User: My target is a Macrococcus toxin, possibly just one domain of it: MPYGLSGLYLGNPNVILIKKKLPYKKSVEVLSEEIGHYFTSAGDITDYKKNAKQEAQARRKGYELIVNFDSLIEAWKFGIHNLYGMAEYFEVSQDFIMKSIDHLKQKYGLVVMHNNYRILLDPLNITQFHEVY

My starting antibody Fv is: VH: DVQLQESGPSLVKPSQTLSLTCSVTGDSITSHFWSWIRKFPGNRLEYMGYVTHSGRTRYNPSLKSRISITRDTSKNQYYLDLNSVTTEDTATYYCANLAMDYWGQGTLVTVSA VL: DIVLTQSPATLSVTPGNSVSLSCRASQSVYFNLHWYQQKSHESPRLLIKAASDRVSGIPSRFSGSGSGTDFTLSINSVETEDFGMYFCQQDYDPSITFGGGTKLEIK

Here is the predicted structure of the unmutated complex.
């Protein structure tokens, strides 16, 4: 991988390069980031020397591929209520989880209503609301 | 409708391995994280550990050298092995999912010479 | 490990009266505090999750409150079926722990 990168997305022919022998959790994180480039690039982004803004956008989109409101609700239903459990459930680092949650806070605010659930993002808490009388 | 049922011996001698089975029906064992909990005489509950949906484990540090939680996805069962037991391991053992909204009935295991 | 201290150890109440059970954590567990009921010869039953979220099927006379280190389970108008043990449990720390329990008994 050039320039010390763990992964590189090639927009044509839509190829993701990952370092050989990268640890599994890190490979999941790298792949999610490179897939994020695919969905956030208006055009081909084949060289990581591109500006820091485009790299930051791809990284944030990659967070949402793994950690989003649907997957957070599913983890919560499993009984996963702490950072360590989230990391095990999503098979990523605790740092990735924290950054993913921070991204969601920045984009959506501290309280989100999603599919009959109220989601607090700081600290994380998910409550199912059921009915109106 | 998930149901859990513990099975195994009710009497184990000191220094032996306590081995229990939890049989799960109503859902696949790969759909949850699965736990073992025990209740000592005197109503003290202790969380023992869990196995993840992918087969990884986490154990209570106080038990870490003696405990093993494994599973058999083909039988839809998971297991507790507790090595080198003493009379202090006498307890009612429960299986449960990680959320602990599904529990087995519990099985009393007595450790006695 | 995070220690959960429940008080009182035993609480005697006449049916129809209301009670509050206390759980105090040795450090903040934020909202990651859950309440269980265990009657004689039964398995524990989850009542309240995440401090205040009553589980489906649990009577509305049960409610939970608190955050951080101080938590309360309230039972309004105790019924005879409510007597038994009550435990709090935290899963903020992956070393999951339970409180020592409160026995609710008839006065």
């Amino acid at each position: 991988m050039p320039y010390g990168l763990s992964g590189l997305y090639l927009g044509n022919p839509n190829v993701i390069l990952i370092k050989k022998k990268l640890p599994y959790k890190k490979s999941v994180e790298v792949l999610s980031e490179e897939i994020g480039h695919y969905f956030t690039s208006a055009g081909d982004i084949t060289d990581y020397k591109k500006n820091a803004k485009q790299e930051a956008q791809a990284r944030r989109k990659g967070y949402e591929l793994i950690v989003n409101f649907d997957s957070l609700i599913e983890a919560w239903k499993f009984g996963i209520h702490n950072l360590y459990g989230m990391a095990e459930y999503f098979e990523v680092s605790q740092d990735f989880i924290m950054k993913s949650i921070d991204h969601l806070k920045q984009k959506y605010g501290l309280v989100v209503m999603h599919n009959n659930y109220r989601i607090l993002l700081d600290p994380l808490n998910i409550t199912q609301f059921h009915e109106v009388y | 409708d998930v149901q859990l049922q513990e099975s195994g011996p009710s009497l184990v001698k000191p220094s032996q391995t306590l081995s229990l089975t939890c049989s799960v029906t109503g859902d696949s064992i790969t759909s949850h994280f699965w736990s073992w909990i025990r209740k000592f005489p005197g109503n003290r509950l202790e969380y023992m550990g869990y196995v993840t949906h992918s087969g990884r484990t986490r154990y209570n540090p106080s038990l870490k050298s003696r405990i093993s939680i494994t599973r058999d996805t083909s039988k839809n069962q998971y297991y507790l092995d507790l090595n080198s037991v003493t009379t202090e391991d006498t307890a009612t053992y429960y299986c449960a999912n990680l959320a602990m909204d599904y529990w087995g009935q519990g099985t009393l295991v007595t450790v006695s010479a | 490990d995070i220690v959960l201290t429940q008080s009182p150890a035993t609480l005697s109440v006449t049916p129809g009266n209301s009670v509050s059970l206390s759980c105090r954590a040795s450090q903040s567990v934020y909202f990651n505090l859950h309440w269980y009921q265990q009657k004689s010869h039964e398995s524990p039953r989850l009542l309240i999750k995440a401090a205040s979220d009553r589980v489906s099927g649990i009577p509305s006379r049960f409610s939970g409150s608190g955050s951080g280190t101080d938590f309360t389970l309230s039972i309004n108008s105790v019924e005879t079926e409510d007597f038994g043990m009550y435990f709090c449990q935290q899963d903020y720390d992956p070393s999951i722990t339970f409180g020592g329990g409160t026995k609710l008994e008839i006065k």

Where is the site?

Model: It spans the target's helices and loops from Lys77 to Glu91, plus Asp122, Pro123 and Asn125. Each chain is numbered sequentially; binder residues are marked heavy or light, and unmarked ones are the target's. All structures and outcomes here are model predictions, untested by experiment.

User: Heavy Tyr50 hydrogen-bonds to Glu88, and light Pro94 rests against Tyr84. Suppose I introduce heavy p.Tyr50Leu and light p.Pro94Ala. What happens?

Model: Binding would probably weaken greatly, with no reliable pose. Leucine cannot make that hydrogen bond, though either change could be responsible.

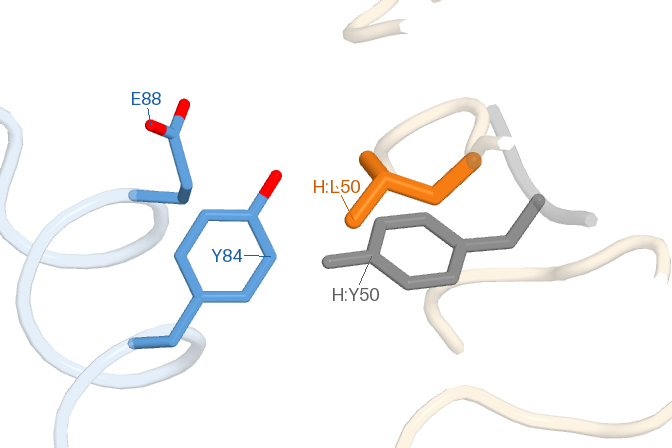
Heavy p.Tyr50Leu near Tyr84 and Glu88, with old side chains gray, new ones orange and target residues blue. Here and below, any dashes link polar atoms that lie close in one sampled model; a bond that most other predictions lack is treated as absent in the text.

User: Light Tyr30 and Phe31 touch Pro123, the latter also Asn125. Assess whether light p.Tyr30Ser with p.Phe31Lys damages binding.

Model: It does; predicted binding suffers badly, and the placement becomes uncertain. Aromatic rings plausibly cover proline better than polar side chains do.

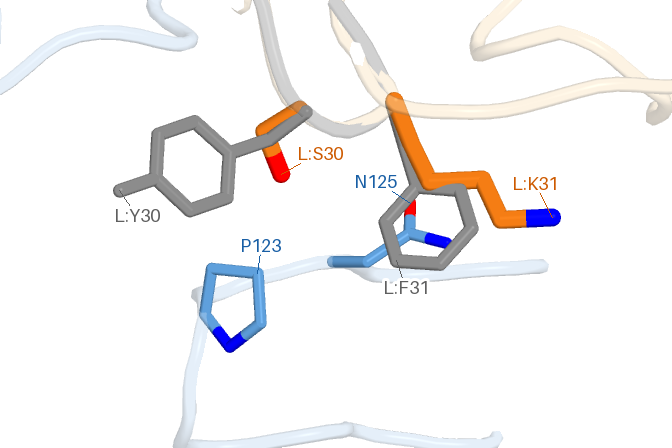
Light p.Tyr30Ser and p.Phe31Lys near Pro123 and Asn125, overlaid on the earlier pose.

User: Heavy Ser31 grazes Phe78, and heavy Leu98 touches Gly79. Would ordering heavy p.Ser31Asn with p.Leu98Phe give me a better binder?

Model: Yes, a better predicted binder, and it becomes the baseline, the design to beat. Heavy Asn31 still only grazes Phe78, while heavy Phe98 reaches Ile80, Tyr84 and Gly85. The ring probably fills space beside the glycine, though neither change is isolated.

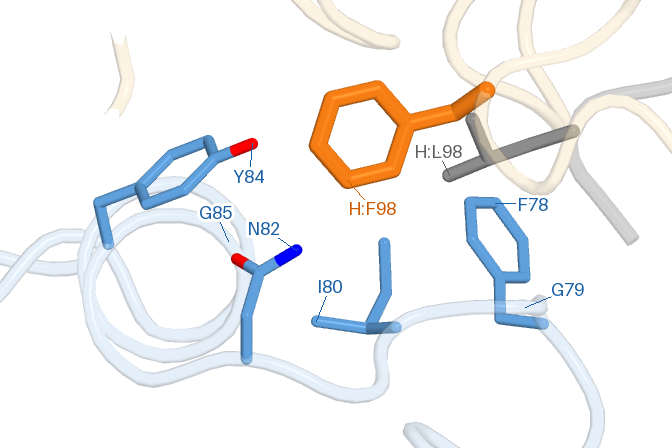
Heavy p.Leu98Phe among Gly79, Ile80, Tyr84 and Gly85.

User: Light Asp53 brushes Asn125. What consequence does light p.Asp53Glu have alongside heavy p.Phe98Leu, which replaces that ring?

Model: Modelled binding becomes much weaker, with no dependable pose. Losing the ring's packing is a likely cause, but the longer acid may contribute.

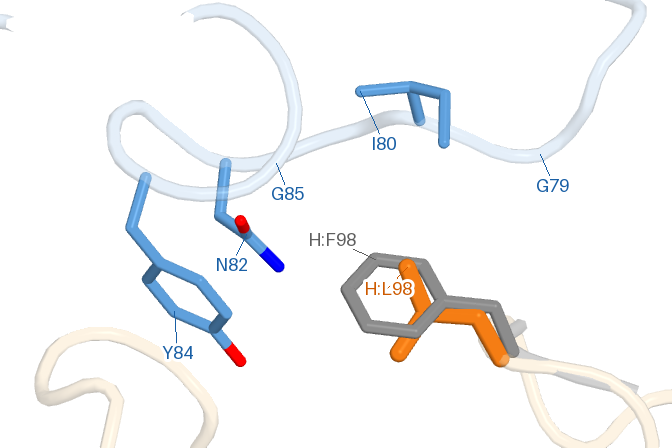
Heavy p.Phe98Leu near Ile80, Tyr84 and Gly85, overlaid on the earlier pose.

User: Heavy Tyr50 touches Tyr84 and bonds to Glu88; heavy Arg56 skims Glu88 and Glu91. True or false: heavy p.Tyr50Leu with p.Arg56Tyr would outperform the baseline.

Model: False, it is predicted to underperform severely, without a settled pose. Removing a hydrogen-bond donor and a positive charge probably leaves those glutamates poorly partnered.

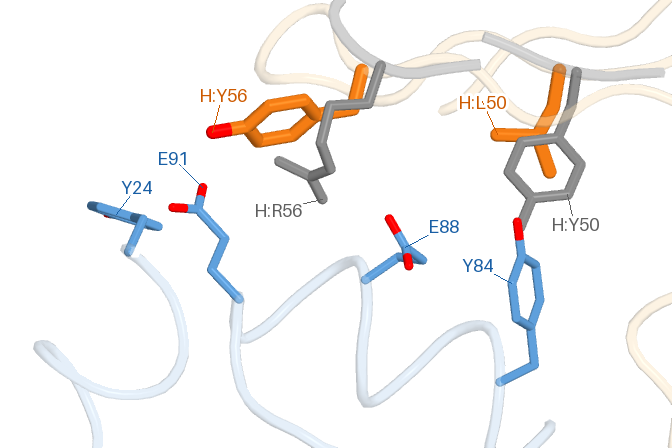
Heavy p.Tyr50Leu and p.Arg56Tyr near Tyr84, Glu88 and Glu91.

User: Heavy Ser54 hydrogen-bonds to Glu91, and light Phe31 contacts Pro123. Would heavy p.Ser54Asp with light p.Phe31Glu be a gain or a loss?

Model: A large predicted loss, with no trustworthy placement. Aspartate may repel Glu91, and glutamate is a poor cover for proline.

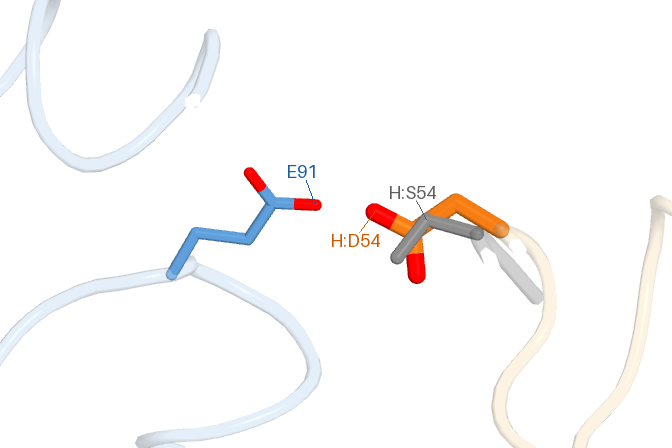
Heavy p.Ser54Asp beside Glu91, overlaid on the earlier pose.

User: Light Val55 has no steady contact, and light Ile96 just reaches Tyr84. Suppose I introduce light p.Val55Ala and p.Ile96Asp?

Model: Binding would likely improve, so both enter the baseline. Light Asp96 hydrogen-bonds to Tyr84, plausibly by accepting from its hydroxyl, while light Ala55 makes no lasting contact. Elsewhere, light Tyr30 gains a bond to Asp122, and heavy Ser54 loses its bond to Glu91.

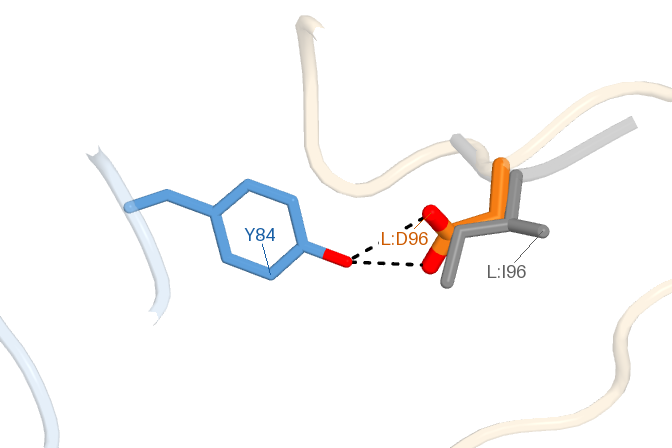
Light p.Ile96Asp beside Tyr84.

User: Heavy Arg56 now forms a salt bridge with Glu88, and heavy Phe98 meets Ile80, Tyr84 and Gly85. Assess whether heavy p.Arg56Tyr with p.Phe98Leu damages binding.

Model: It does, severely in the prediction, and no clear pose emerges. Losing the charge pair, the ring's packing or both could explain it.

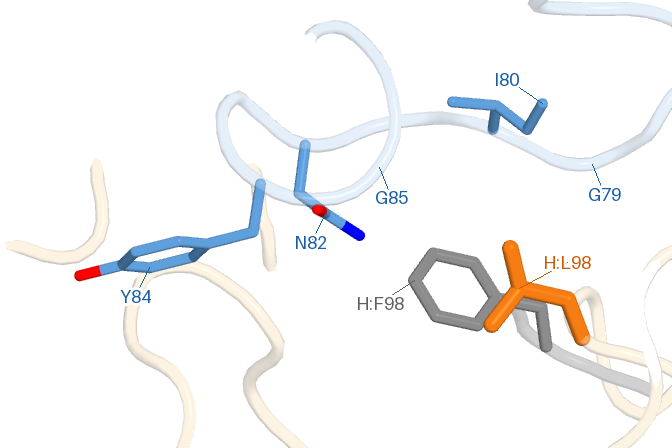
Heavy p.Phe98Leu near Ile80, Tyr84 and Gly85.

User: Light Asp91 hydrogen-bonds to Asn82. Would ordering light p.Asp91Tyr, with heavy p.Phe98Trp at the Ile80 patch, give me a better binder?

Model: No, a far worse one is predicted, with its placement unresolved. Two larger side chains may crowd the area around Asn82.

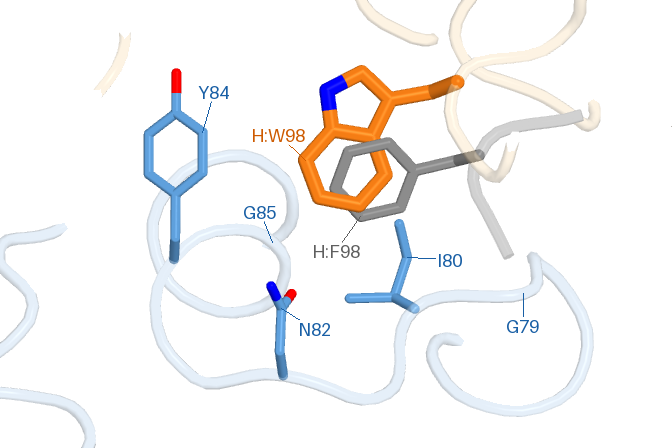
Heavy p.Phe98Trp near Ile80, Asn82, Tyr84 and Gly85.

User: Heavy His53 lies against Phe78 and Tyr89. What consequence does heavy p.His53Ala have with p.Phe98Tyr at that same Ile80 patch?

Model: Predicted binding becomes much weaker. Heavy Ala53 loses both aromatic neighbours. Heavy Tyr98 touches Gly79 and Ile80 and bonds to Asn82, but leaves Tyr84 and Gly85. The new bond seemingly cannot repay the lost packing.

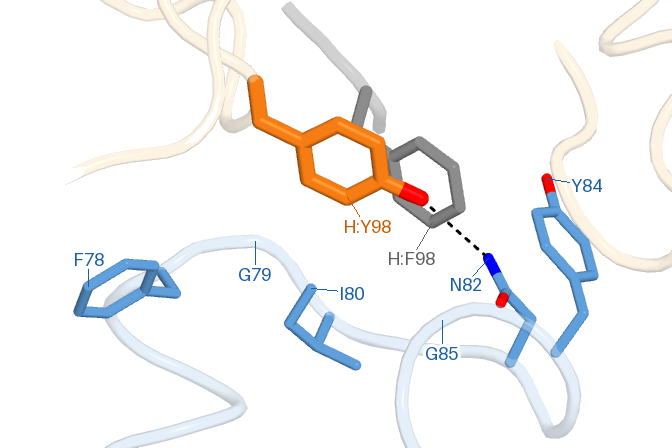
Heavy p.Phe98Tyr among Gly79, Ile80, Asn82, Tyr84 and Gly85.

User: Heavy Thr30 grazes Phe78; heavy Tyr50 contacts Tyr84 and bonds to Glu88. True or false: heavy p.Thr30Gly with p.Tyr50Asp would outperform the baseline.

Model: False, it is expected to fall far short. Heavy Gly30 has no steady contact, and heavy Asp50 bonds to Tyr84 but abandons Glu88. Like leucine, aspartate lacks the ring and donor that probably suit this spot.

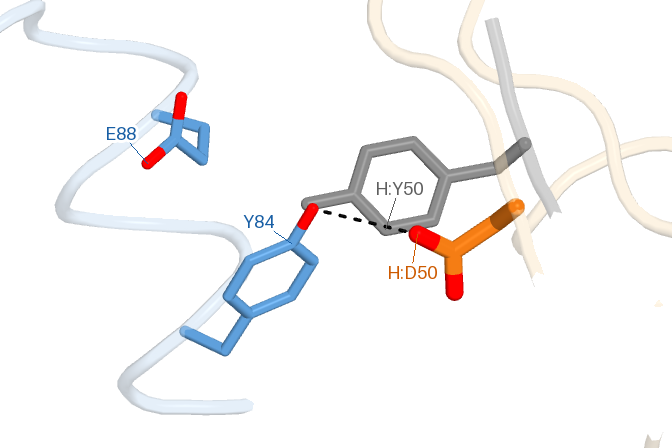
Heavy p.Tyr50Asp near Tyr84 and Glu88.

User: Would heavy p.Arg56Phe with p.Phe98Thr, replacing Glu88's salt-bridge partner and the ring against Ile80, be a gain or a loss?

Model: A large computed loss, with no convincing pose. Phenylalanine cannot pair with an acid, and threonine is probably too small to span the patch.

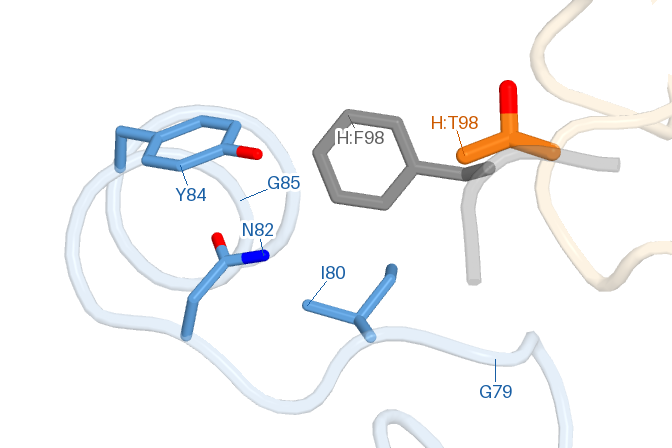
Heavy p.Phe98Thr near Ile80, Tyr84 and Gly85.

User: Heavy Asn31 brushes Phe78, and light Asp96 bonds to Tyr84. Suppose I revert both, with heavy p.Asn31Ser and light p.Asp96Ile?

Model: Binding would probably weaken. Heavy Ser31 still brushes Phe78, but light Ile96 only skims Tyr84, and light Tyr30 loses its Asp122 bond. That supports a role for the aspartate without isolating it.

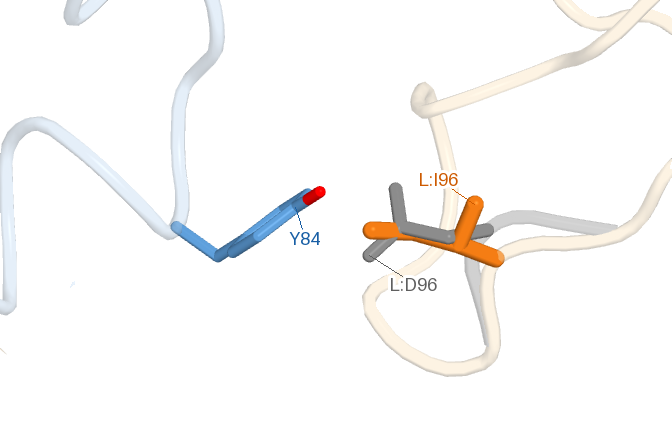
Light p.Asp96Ile beside Tyr84, with the old binder overlaid on the new pose.

User: Heavy Ser54 now just grazes Glu91, and light Pro94 rests against Tyr84. Assess whether heavy p.Ser54Lys with light p.Pro94Ala damages binding.

Model: It doesn't; predicted binding improves, and both join the baseline. Heavy Lys54 forms a salt bridge with Glu91, the likely benefit, while light Ala94 keeps the Tyr84 contact. This hints that heavy Leu50 caused the first variant's loss, although the backgrounds differ.

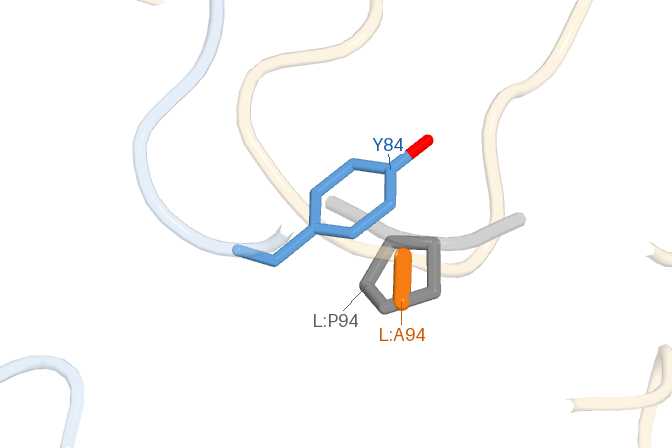
Light p.Pro94Ala beside Tyr84.

User: Heavy Arg56 now pairs with Glu88 and Glu91 and bonds to Glu88's backbone; light Asp93 skims Tyr84. Would ordering heavy p.Arg56His with light p.Asp93Phe give me a better binder?

Model: No, a worse predicted binder. Heavy His56 holds no steady contact, light Phe93 only skims Tyr84, and heavy Tyr50 loses its Glu88 bond. Heavy Arg58 picks up Glu88, but apparently cannot compensate for histidine being shorter and mostly neutral.

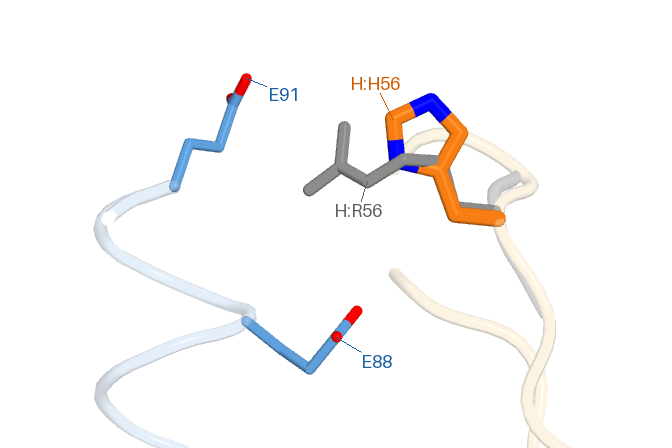
Heavy p.Arg56His near Glu88 and Glu91.

User: Heavy Phe33 touches Ile80, Glu88 and Tyr89; heavy Phe98 touches Ile80, Asn82, Tyr84 and Gly85. What consequence does heavy p.Phe33His with p.Phe98Asn have?

Model: Modelled binding becomes far weaker, and the pose is uncertain. Smaller, polar side chains probably cover the hydrophobic Ile80 poorly.

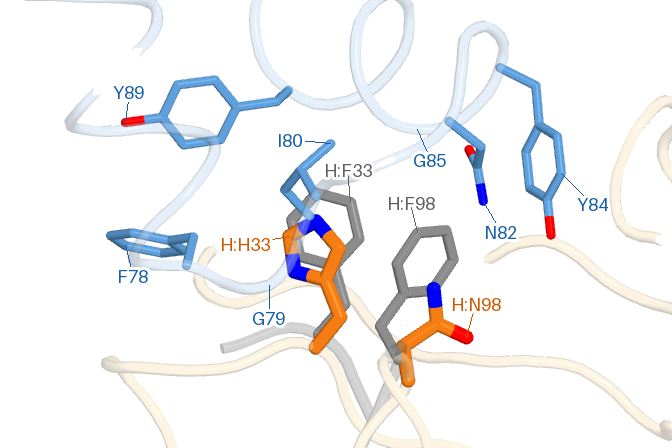
Heavy p.Phe33His and p.Phe98Asn near Ile80, Tyr84 and Tyr89, overlaid on the earlier pose.

User: Heavy His53 contacts Phe78 and Tyr89, and light Asn32 brushes Asn82. True or false: heavy p.His53Met with light p.Asn32Thr would outperform the baseline.

Model: False, it is predicted to underperform. Heavy Met53 keeps both neighbours, light Thr32 has no steady contact, the pose shifts, and heavy Tyr50 loses its Glu88 bond. The contacts don't reveal which change causes this.

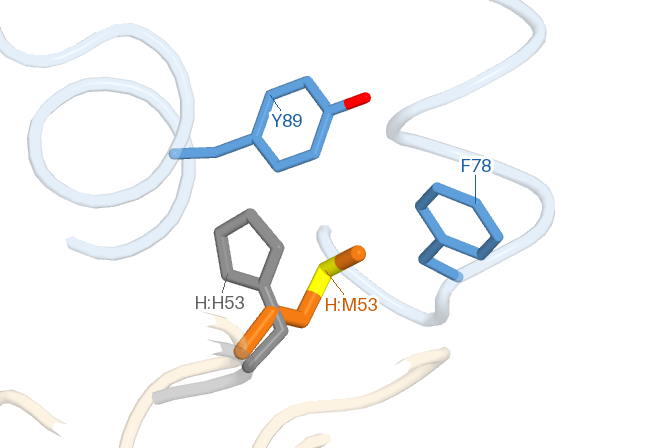
Heavy p.His53Met near Phe78 and Tyr89, with the old binder overlaid on the new pose.

User: Which design is best overall?

Model: The current baseline, carrying heavy p.Ser31Asn, p.Ser54Lys and p.Leu98Phe, and light p.Val55Ala, p.Pro94Ala and p.Ile96Asp. It is predicted to bind far better than the start, with moderate confidence in its interface.

Its sequence is: VH: DVQLQESGPSLVKPSQTLSLTCSVTGDSITNHFWSWIRKFPGNRLEYMGYVTHKGRTRYNPSLKSRISITRDTSKNQYYLDLNSVTTEDTATYYCANFAMDYWGQGTLVTVSA VL: DIVLTQSPATLSVTPGNSVSLSCRASQSVYFNLHWYQQKSHESPRLLIKAASDRASGIPSRFSGSGSGTDFTLSINSVETEDFGMYFCQQDYDASDTFGGGTKLEIK

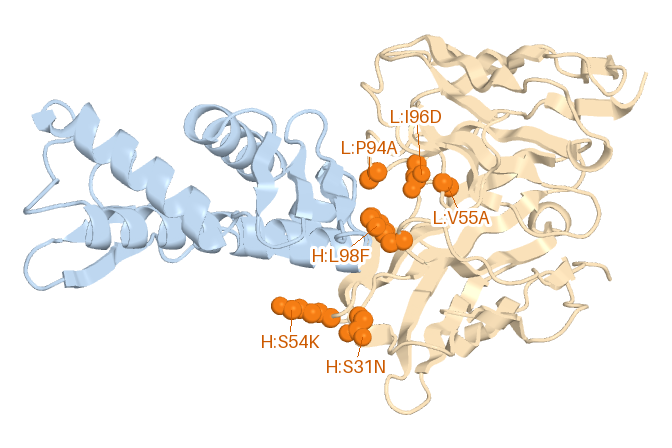
The final complex, with the target pale blue, the binder pale orange and side chains that differ from the start as orange spheres.

User: What does this target want from a binder?

Model: Changes came in pairs, so individual roles are inferred. The predictions favor phenylalanine at heavy 33 and 98 around Ile80, histidine at heavy 53 against Phe78 and Tyr89, and aromatic rings at light 30 and 31 over Pro123.

For Glu88 and Glu91, they favor a hydrogen-bonding tyrosine at heavy 50 and long, positive side chains at heavy 54 and 56. Aspartates at light 91 and 96 suit Asn82 and Tyr84, and alanine suffices at light 94.

They disfavor acids facing the glutamates, removing heavy Arg56's charge, polar replacements for the rings over Pro123, and substitutes for heavy Phe98, whether smaller or larger.